# Mutating a minibinder against phosphoserine phosphatase

The target is phosphoserine phosphatase from Clostridiaceae: MDRLALFDVDYTLTRVETQVALLKHLIRKDPKLLRFLPLSVLGGLGWTLRLLDERQAKQLNLYMLRGYSQEALDQLGRQFFHQGIKPSLYLDGLQTLSRHHREGYRVILLSASPEFYIRFFELSPLVEKAMGSRFEVKNDIFTGQMEGKNNKGAEKMRRLMDYLGEDAIDWGGSVAYSDSLSDRPILEATGTAFLINHRRHKDFPVLTWT

The starting minibinder is: QPKTYFGAMALAISDLIASWINPGRTDDEFRDQFLSPEERARAKANRAKLREVSISFFGETPEEAERQAQ

Here is the predicted structure of the unmutated complex.
Amino acid sequence: MDRLALFDVDYTLTRVETQVALLKHLIRKDPKLLRFLPLSVLGGLGWTLRLLDERQAKQLNLYMLRGYSQEALDQLGRQFFHQGIKPSLYLDGLQTLSRHHREGYRVILLSASPEFYIRFFELSPLVEKAMGSRFEVKNDIFTGQMEGKNNKGAEKMRRLMDYLGEDAIDWGGSVAYSDSLSDRPILEATGTAFLINHRRHKDFPVLTWT
Amino acid sequence: QPKTYFGAMALAISDLIASWINPGRTDDEFRDQFLSPEERARAKANRAKLREVSISFFGETPEEAERQAQ
């Protein structure tokens, strides 16, 4: 039976929320994209005020990418991964992940962030799979629409189980890391789970990663 | 220390504004102000090691890492 080491990405392996970091990355490279910032802000406010769900807010945040071809998205995703995500990684997170890999764990990343850049975590030979929320590219045009459900909470578990298929998993010997209780389904599925840079919690021990 | 999407957006907007007003200020310096002195020292030490560890983690050469960072 296989042991899993499951990691959230945003605020867990990275010190940033990567979708917002992407917005910052894009505006720094092309300041004209600042004209889209009010839309992202309104999306965030709408979600905070419960007028929009998180899916809708994320679609508004990526509105500036509408019209990109698949090739342009791949190029952006790779560039952002190397220039924005890698510098934001927690050393403690990388070392923990590396240790689990050496111990024979299957390392899988589960993120609600866009898969078009999250997938580049698979450049590491230590990462078996990195799943994110999928967005539509129709007729080679990025539409800004999320495909399926936001990869968060119960959806992370559903996507994980779909990926694992019929594999025999030692859940009791598996471990999970996340910064948020929104990932409770994943945190409860494994025999050991930690909250990262979180306030003290009665059910899950907390680790400080830097 | 943002825990929400809105908090993360506010931080990103603050980062952009700070970079325009104080071009010499880094995002790390801005974020470190919210840490205890011990946490700040450890975070700075860890960031200093991060490039080397990241190169190893991703199975890269230093030359590959340099090209991709540009």

All structures and binding changes here were computed by a model, not measured.

1. With threonine in place of Gln68 and tyrosine in place of Ala69, the model predicted an equally strong interface. The binder's Gln68 had hydrogen-bonded to the target's His82, whereas threonine rested against Lys86. The tyrosine reached the target's Pro87 and hydrogen-bonded to the Lys86 backbone. Gains and losses may have cancelled, and the starting design stayed.

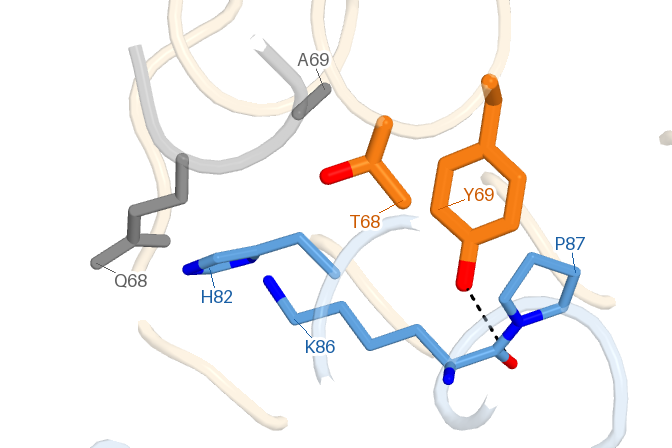
Threonine at 68 and tyrosine at 69 near His82, Lys86 and Pro87, with the old binder laid onto the new pose, old side chains gray, new ones orange and target residues blue. Each close-up shows one of several predicted models, with close polar atoms joined by dashes; the text follows the consensus of the predictions, so the two can differ.

2. Next came phenylalanine in place of Leu50, which matched the starting design in predicted binding. The leucine had touched the target's Pro87 and Leu89, while the larger ring lay across Lys86, Leu89, Leu91 and Leu94. This mostly greasy patch seemed to accept extra bulk without rewarding it, so leucine remained.

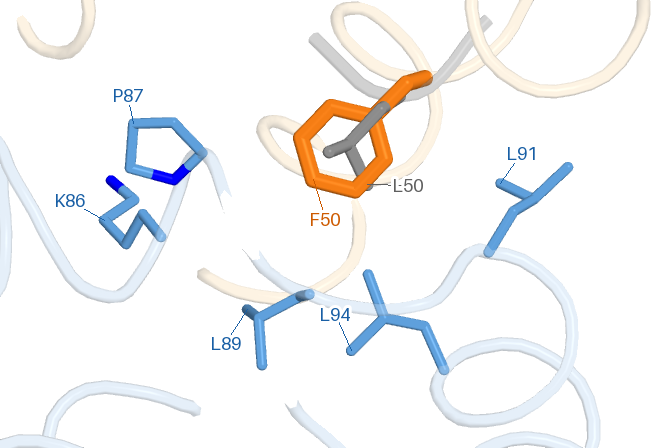
Phenylalanine in place of Leu50, with the target's Lys86, Pro87, Leu89, Leu91 and Leu94.

3. With threonine in place of Ser54, the modelled association seemed to hold. Serine had only grazed the target's Lys86 and Leu94, and threonine, larger by a methyl group, settled against Lys86. That small addition brought no clear benefit and was not kept.

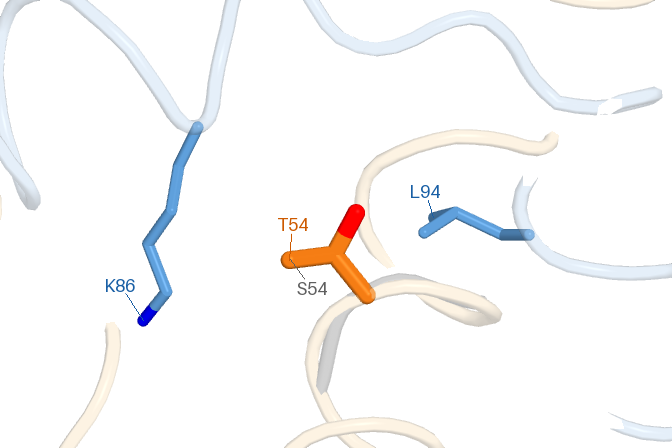
Threonine in place of Ser54, beside the target's Lys86 and Leu94.

4. Phenylalanine in place of Asp15, together with glutamate in place of Ser54, was probably indistinguishable from the starting design in predicted affinity. The binder lost its salt bridge from Asp15 to the target's Lys24, and the phenylalanine found no lasting partner. The glutamate leaned on the target's Lys86 without forming a salt bridge. Either the lost charge pair mattered little or the glutamate made up for it. Neither mutation was retained.

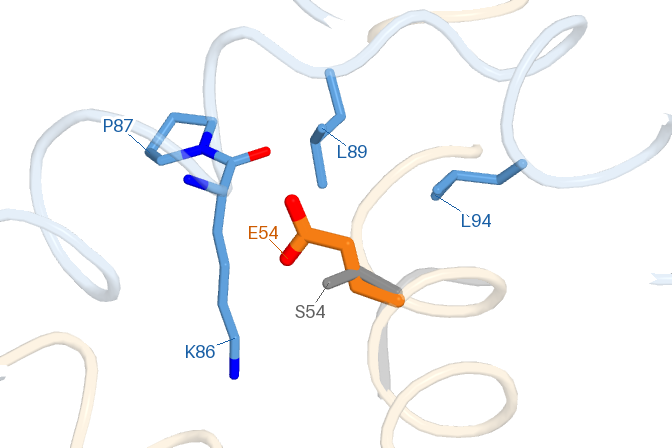
Glutamate in place of Ser54, with the target's Lys86, Pro87, Leu89 and Leu94.

5. Compared with the starting design, the binder with leucine in place of Phe57 showed no change in computed affinity. The ring had sat among the target's Leu94, Leu97, Ser124, Leu126 and Val127. Leucine kept hold of Leu94 and Leu126 and preserved the backbone hydrogen bond to Ser124, which apparently sufficed here. Phenylalanine stayed.

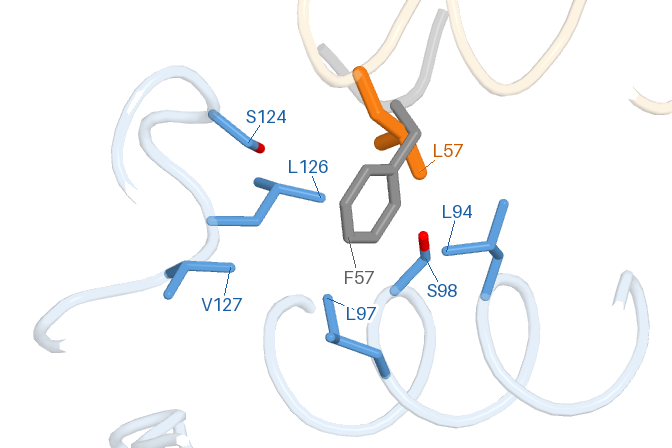
Leucine in place of Phe57, with the target's Leu94, Leu97, Ser124, Leu126 and Val127.

6. For tyrosine in place of both Asp28 and Phe58, the model predicted a weaker interface. The binder's Tyr28 gained contact with the target's Arg15 and a hydrogen bond to the Pro87 backbone. Tyr58 kept the old ring's contacts with the target's Phe81, Lys86, Leu123 and Ser124, but lost Leu89. A hydroxyl may sit poorly in that largely nonpolar site, though either mutation could have been responsible. Both were dropped.

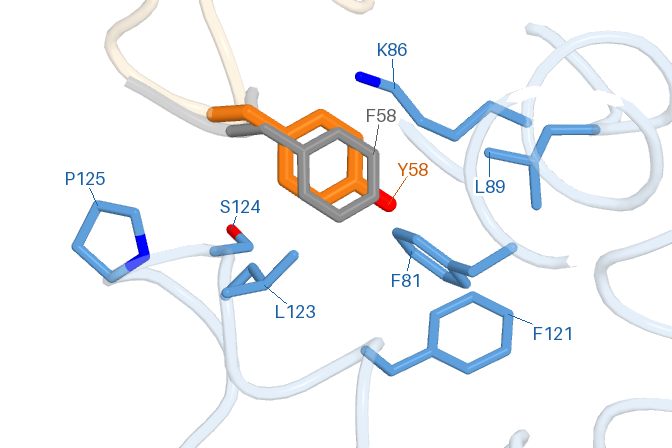
Tyrosine in place of Phe58, with the target's Phe81, Lys86, Leu89, Leu123 and Ser124.

7. A binder carrying tryptophan in place of Phe57 was expected to bind about as well as the starting design. The larger ring retained the phenylalanine's contacts, reached the target's Phe121 and hydrogen-bonded to Ser98. The pocket seemed to have room, but filling it further earned nothing, and the mutation was left behind.

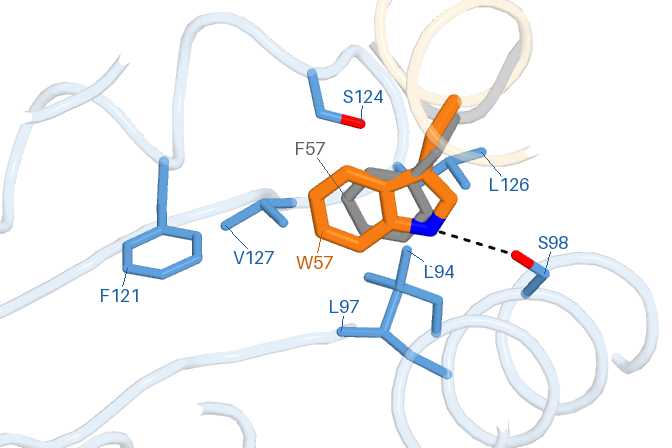
Tryptophan in place of Phe57, with the target's Leu94, Leu97, Ser98, Phe121, Ser124, Leu126 and Val127.

8. With phenylalanine in place of Tyr5 and serine in place of Gln70, the predicted association improved. The binder's ring stayed against the target's Val20 and Gly44 but gave up its contact with Trp47 and its hydrogen bond to Asn61. Ser70 kept the backbone hydrogen bond to the target's Gln83. Elsewhere, the binder's Lys3 formed a salt bridge with the target's Asp179. These contacts did not clearly explain the gain, but the pair became the best design so far.

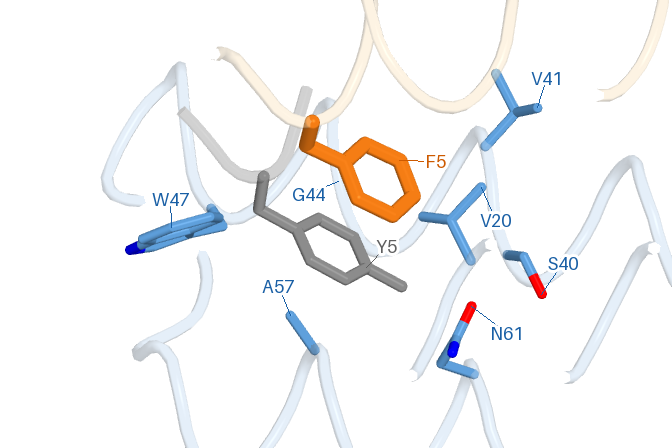
Phenylalanine in place of Tyr5, with the target's Val20, Gly44, Trp47 and Asn61.

9. Serine in place of Thr4, plus methionine in place of Phe6, gave probably tighter binding than the best design so far, according to the model. Binder position 4 only brushed the target's Tyr11 before and after, and methionine lay against the target's Gly44 and Leu45 just as phenylalanine had. A flexible chain may fit that surface more comfortably than a rigid ring, but neither mutation was tested alone. Both were carried forward.

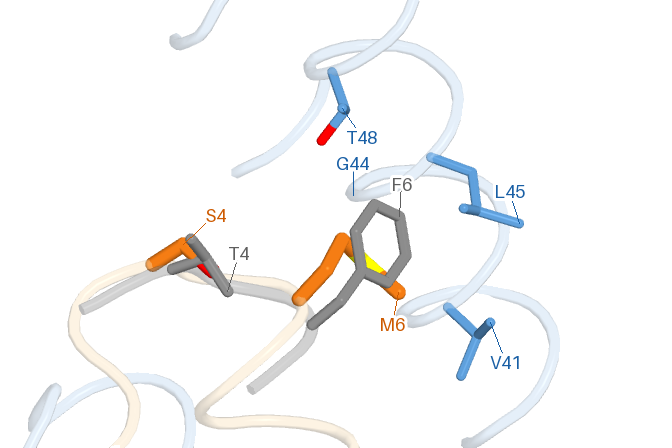
Methionine at 6 and serine at 4, with the target's Val41, Gly44, Leu45 and Thr48.

10. Relative to the best design so far, histidine in place of Lys3 and isoleucine in place of Glu60 brought a predicted loss of affinity. The binder's Lys3 had rested on the target's Tyr11 and hydrogen-bonded to the Asn197 backbone, while histidine made no stable contact. Isoleucine could not reproduce Glu60's salt bridge to the target's Lys86. Either loss might account for the result, and both mutations were discarded.

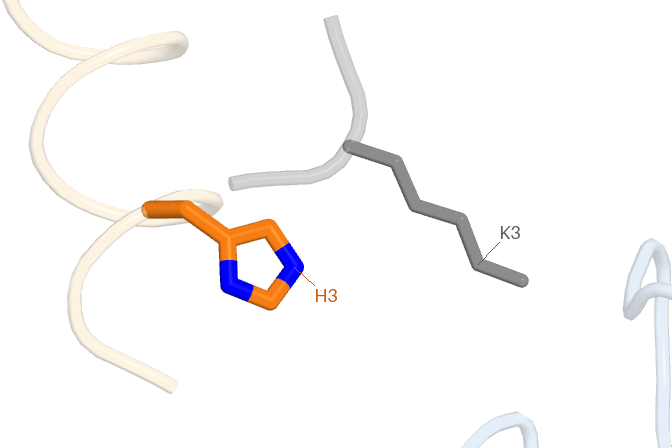
Histidine in place of Lys3, with the old binder laid onto the new pose and no target residue close enough to draw.

11. The model found that leucine in place of Gln68 and glutamine in place of Ser70 left the interface strength intact. Leucine still touched the target's His82, though without the hydrogen bond. The restored Gln70 bonded to the target's Gln83 through the backbone, as serine had. These side chains appeared to matter little, and the pair was not adopted.

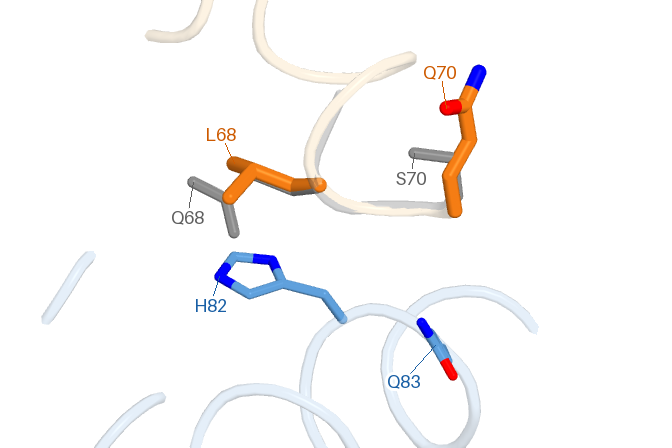
Leucine at 68 and glutamine at 70, beside the target's His82 and Gln83.

12. The binder with glutamate in place of Lys3 and aspartate in place of Ala69 fell far below the best design so far in predicted binding. Glu3 lost the lysine's hold on the target's Tyr11 and Asn197 and only skimmed His198 and Arg199. Asp69 gained a backbone hydrogen bond to the target's Gln83. Reversing the charge near the target's Asp179 was a plausible cause, although the aspartate may have contributed. Neither was kept.

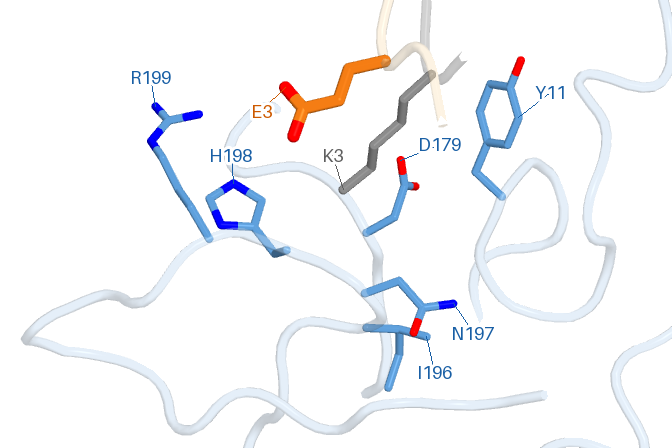
Glutamate in place of Lys3, with the target's Tyr11, Asp179, Asn197, His198 and Arg199.

13. With glutamate in place of Arg25, the modelled association deteriorated. Neither side chain in this binder loop made steady contact with the target, so direct contacts offered no explanation. The effect may have run through overall charge or loop shape, since the binder's Pro2 and Asp15 lost backbone hydrogen bonds to the target's Tyr11 and Arg28. Arginine stayed.

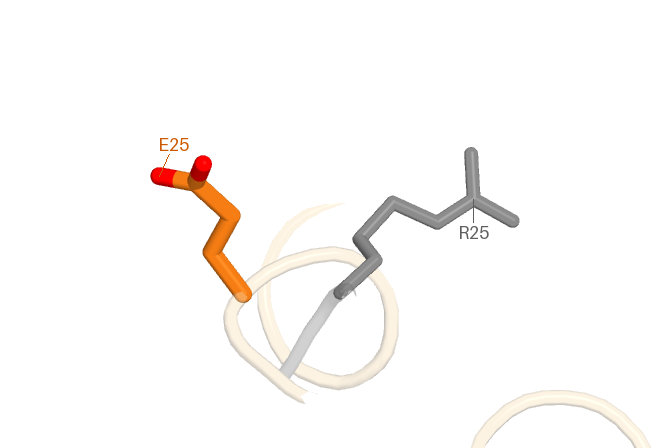
Glutamate in place of Arg25, with the old binder laid onto the new pose and no target residue near enough to draw.

14. Isoleucine in place of Phe57 was predicted to bind more loosely than the best design so far. It kept the backbone hydrogen bond to the target's Ser124 and the contact with Leu126, but lost Leu94, Leu97 and Val127. Leucine and tryptophan had both reached Leu94, so isoleucine's branching close to the backbone may have suited this pocket or the binder's helix less well. It was set aside.

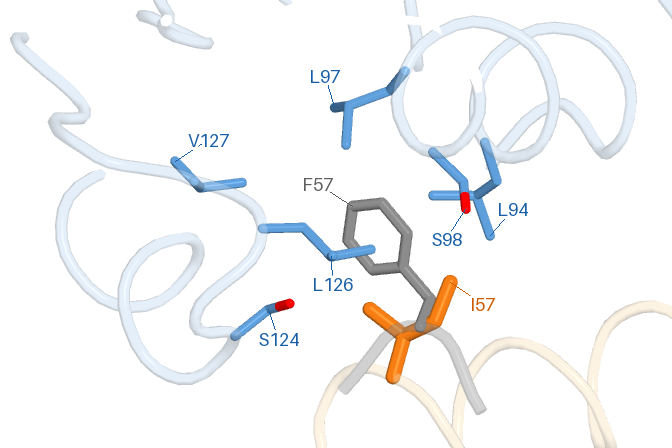
Isoleucine in place of Phe57, with the target's Leu94, Leu97, Ser124, Leu126 and Val127.

15. Against the best design so far, the binder with histidine in place of Asn46 showed a gain in computed affinity. Asparagine had by now only faint contact with the target's Leu91 and Thr210. Histidine settled onto Leu91, and the binder's Leu50 picked up that residue too. The flat ring probably covered the leucine better than the small amide had. This mutation was carried forward.

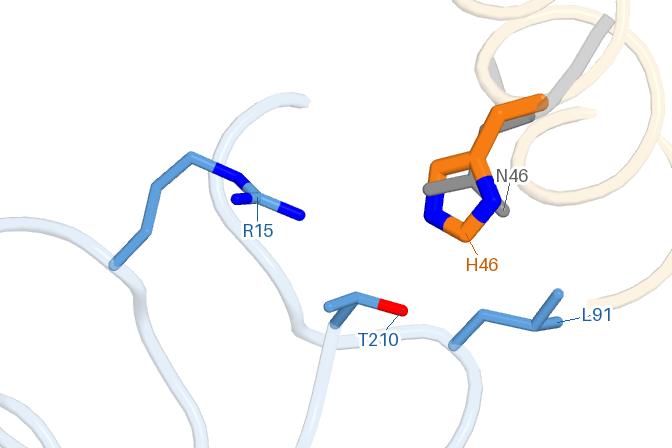
Histidine in place of Asn46, with the target's Arg15, Leu91 and Thr210.

16. With alanine in place of Val53, the model predicted that the interface would be just as strong. Valine had nestled against the target's Leu91 and Leu94, which alanine scarcely reached. Other binder residues also covered those leucines, perhaps making this contact dispensable. With nothing gained, valine remained.

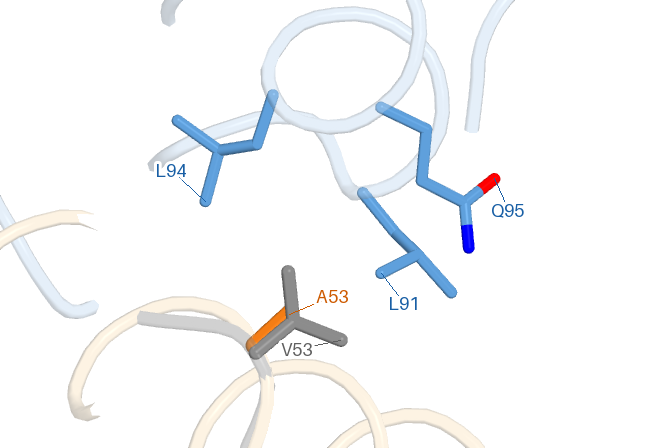
Alanine in place of Val53, beside the target's Leu91, Leu94 and Gln95.

17. A design with serine in place of Asp15 and leucine in place of Phe57 underperformed the best design so far in predicted binding. Serine gave up the salt bridge to the target's Lys24, though it hydrogen-bonded to Arg28. Leucine held the target's Leu94 and the backbone bond to Ser124, but this time missed Leu126 as well as Leu97 and Val127. Leucine here and the loss of Asp15 had each been tolerated in earlier designs, so the cost may have come from the serine, the combination or the changed background. Both were dropped.

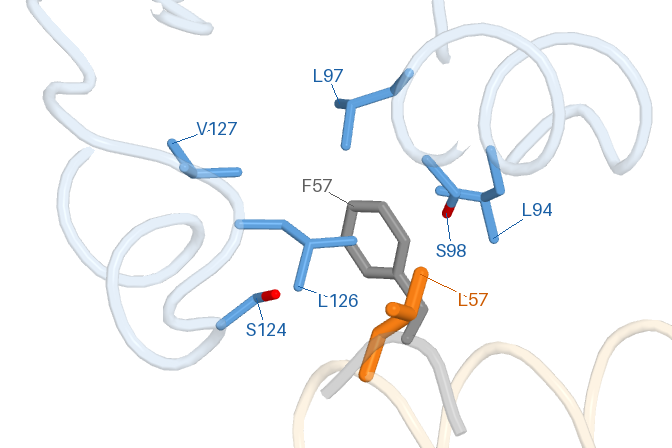
Leucine in place of Phe57, with the target's Leu94, Leu97, Ser124, Leu126 and Val127.

18. With tyrosine in place of Phe5, the predicted association seemed to hold. Both rings lay against the target's Val20, Gly44 and Trp47, and tyrosine turned a simple contact with Asn61 into a hydrogen bond. The hydroxyl appeared to make little difference here, which cautioned against crediting design 8's gain to its removal alone. Phenylalanine stayed.

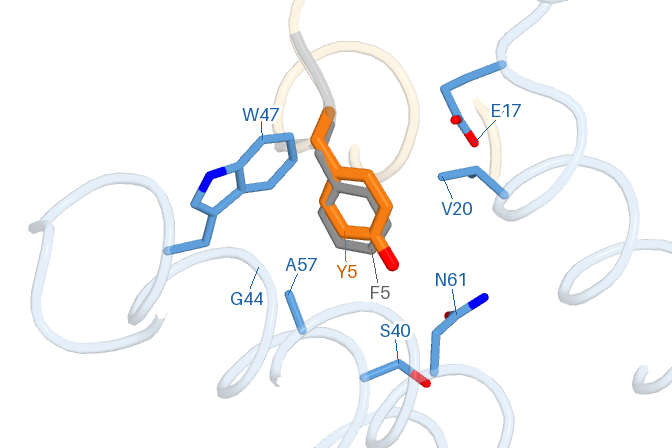
Tyrosine in place of Phe5, with the target's Val20, Gly44, Trp47 and Asn61.

The best overall was design 15, with serine at 4, phenylalanine at 5, methionine at 6, histidine at 46 and serine at 70. It was predicted to bind far better than the starting design, and the model was confident in its interface.

Its sequence is: QPKSFMGAMALAISDLIASWINPGRTDDEFRDQFLSPEERARAKAHRAKLREVSISFFGETPEEAERQAS

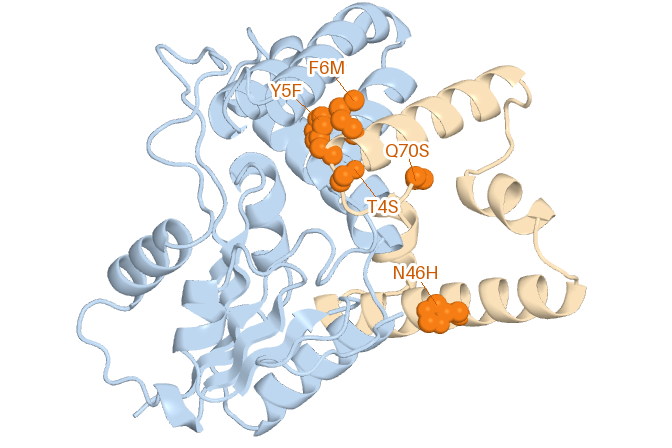
The final complex, with the target pale blue, the binder pale orange and the side chains that differ from the start as orange spheres.

For this target, the predictions favored covering two largely hydrophobic surfaces. On the binder's first helix, they favored an aromatic ring at 5 against the target's Val20, Gly44 and Trp47, and methionine at 6, gained alongside Ser4, against Gly44 and Leu45. The binder's Met9, Ile13, Leu16 and Trp20 extended that face, though they were never varied.

On the third helix, the predictions favored histidine at 46 over the target's Leu91, the only improvement traced to a single mutation. Position 57 suited phenylalanine or tryptophan, with leucine less dependable, and Phe58 was worth keeping against the target's Phe81, Leu89 and Leu123. Positions 50, 53, 54, 68 and 70 tolerated change, and extra contacts alone did not ensure a predicted gain.

Around those surfaces, the predictions favored keeping the binder's Lys3 by the target's Tyr11 and Asn197, Glu60 opposite Lys86, and Arg25 despite its lack of contacts. The clearest mutations to avoid were isoleucine at 57 and glutamate at 25. Histidine or glutamate at 3, tyrosine at 28 or 58, isoleucine at 60, serine at 15 and aspartate at 69 also deserved caution, although each was tested only as part of a pair.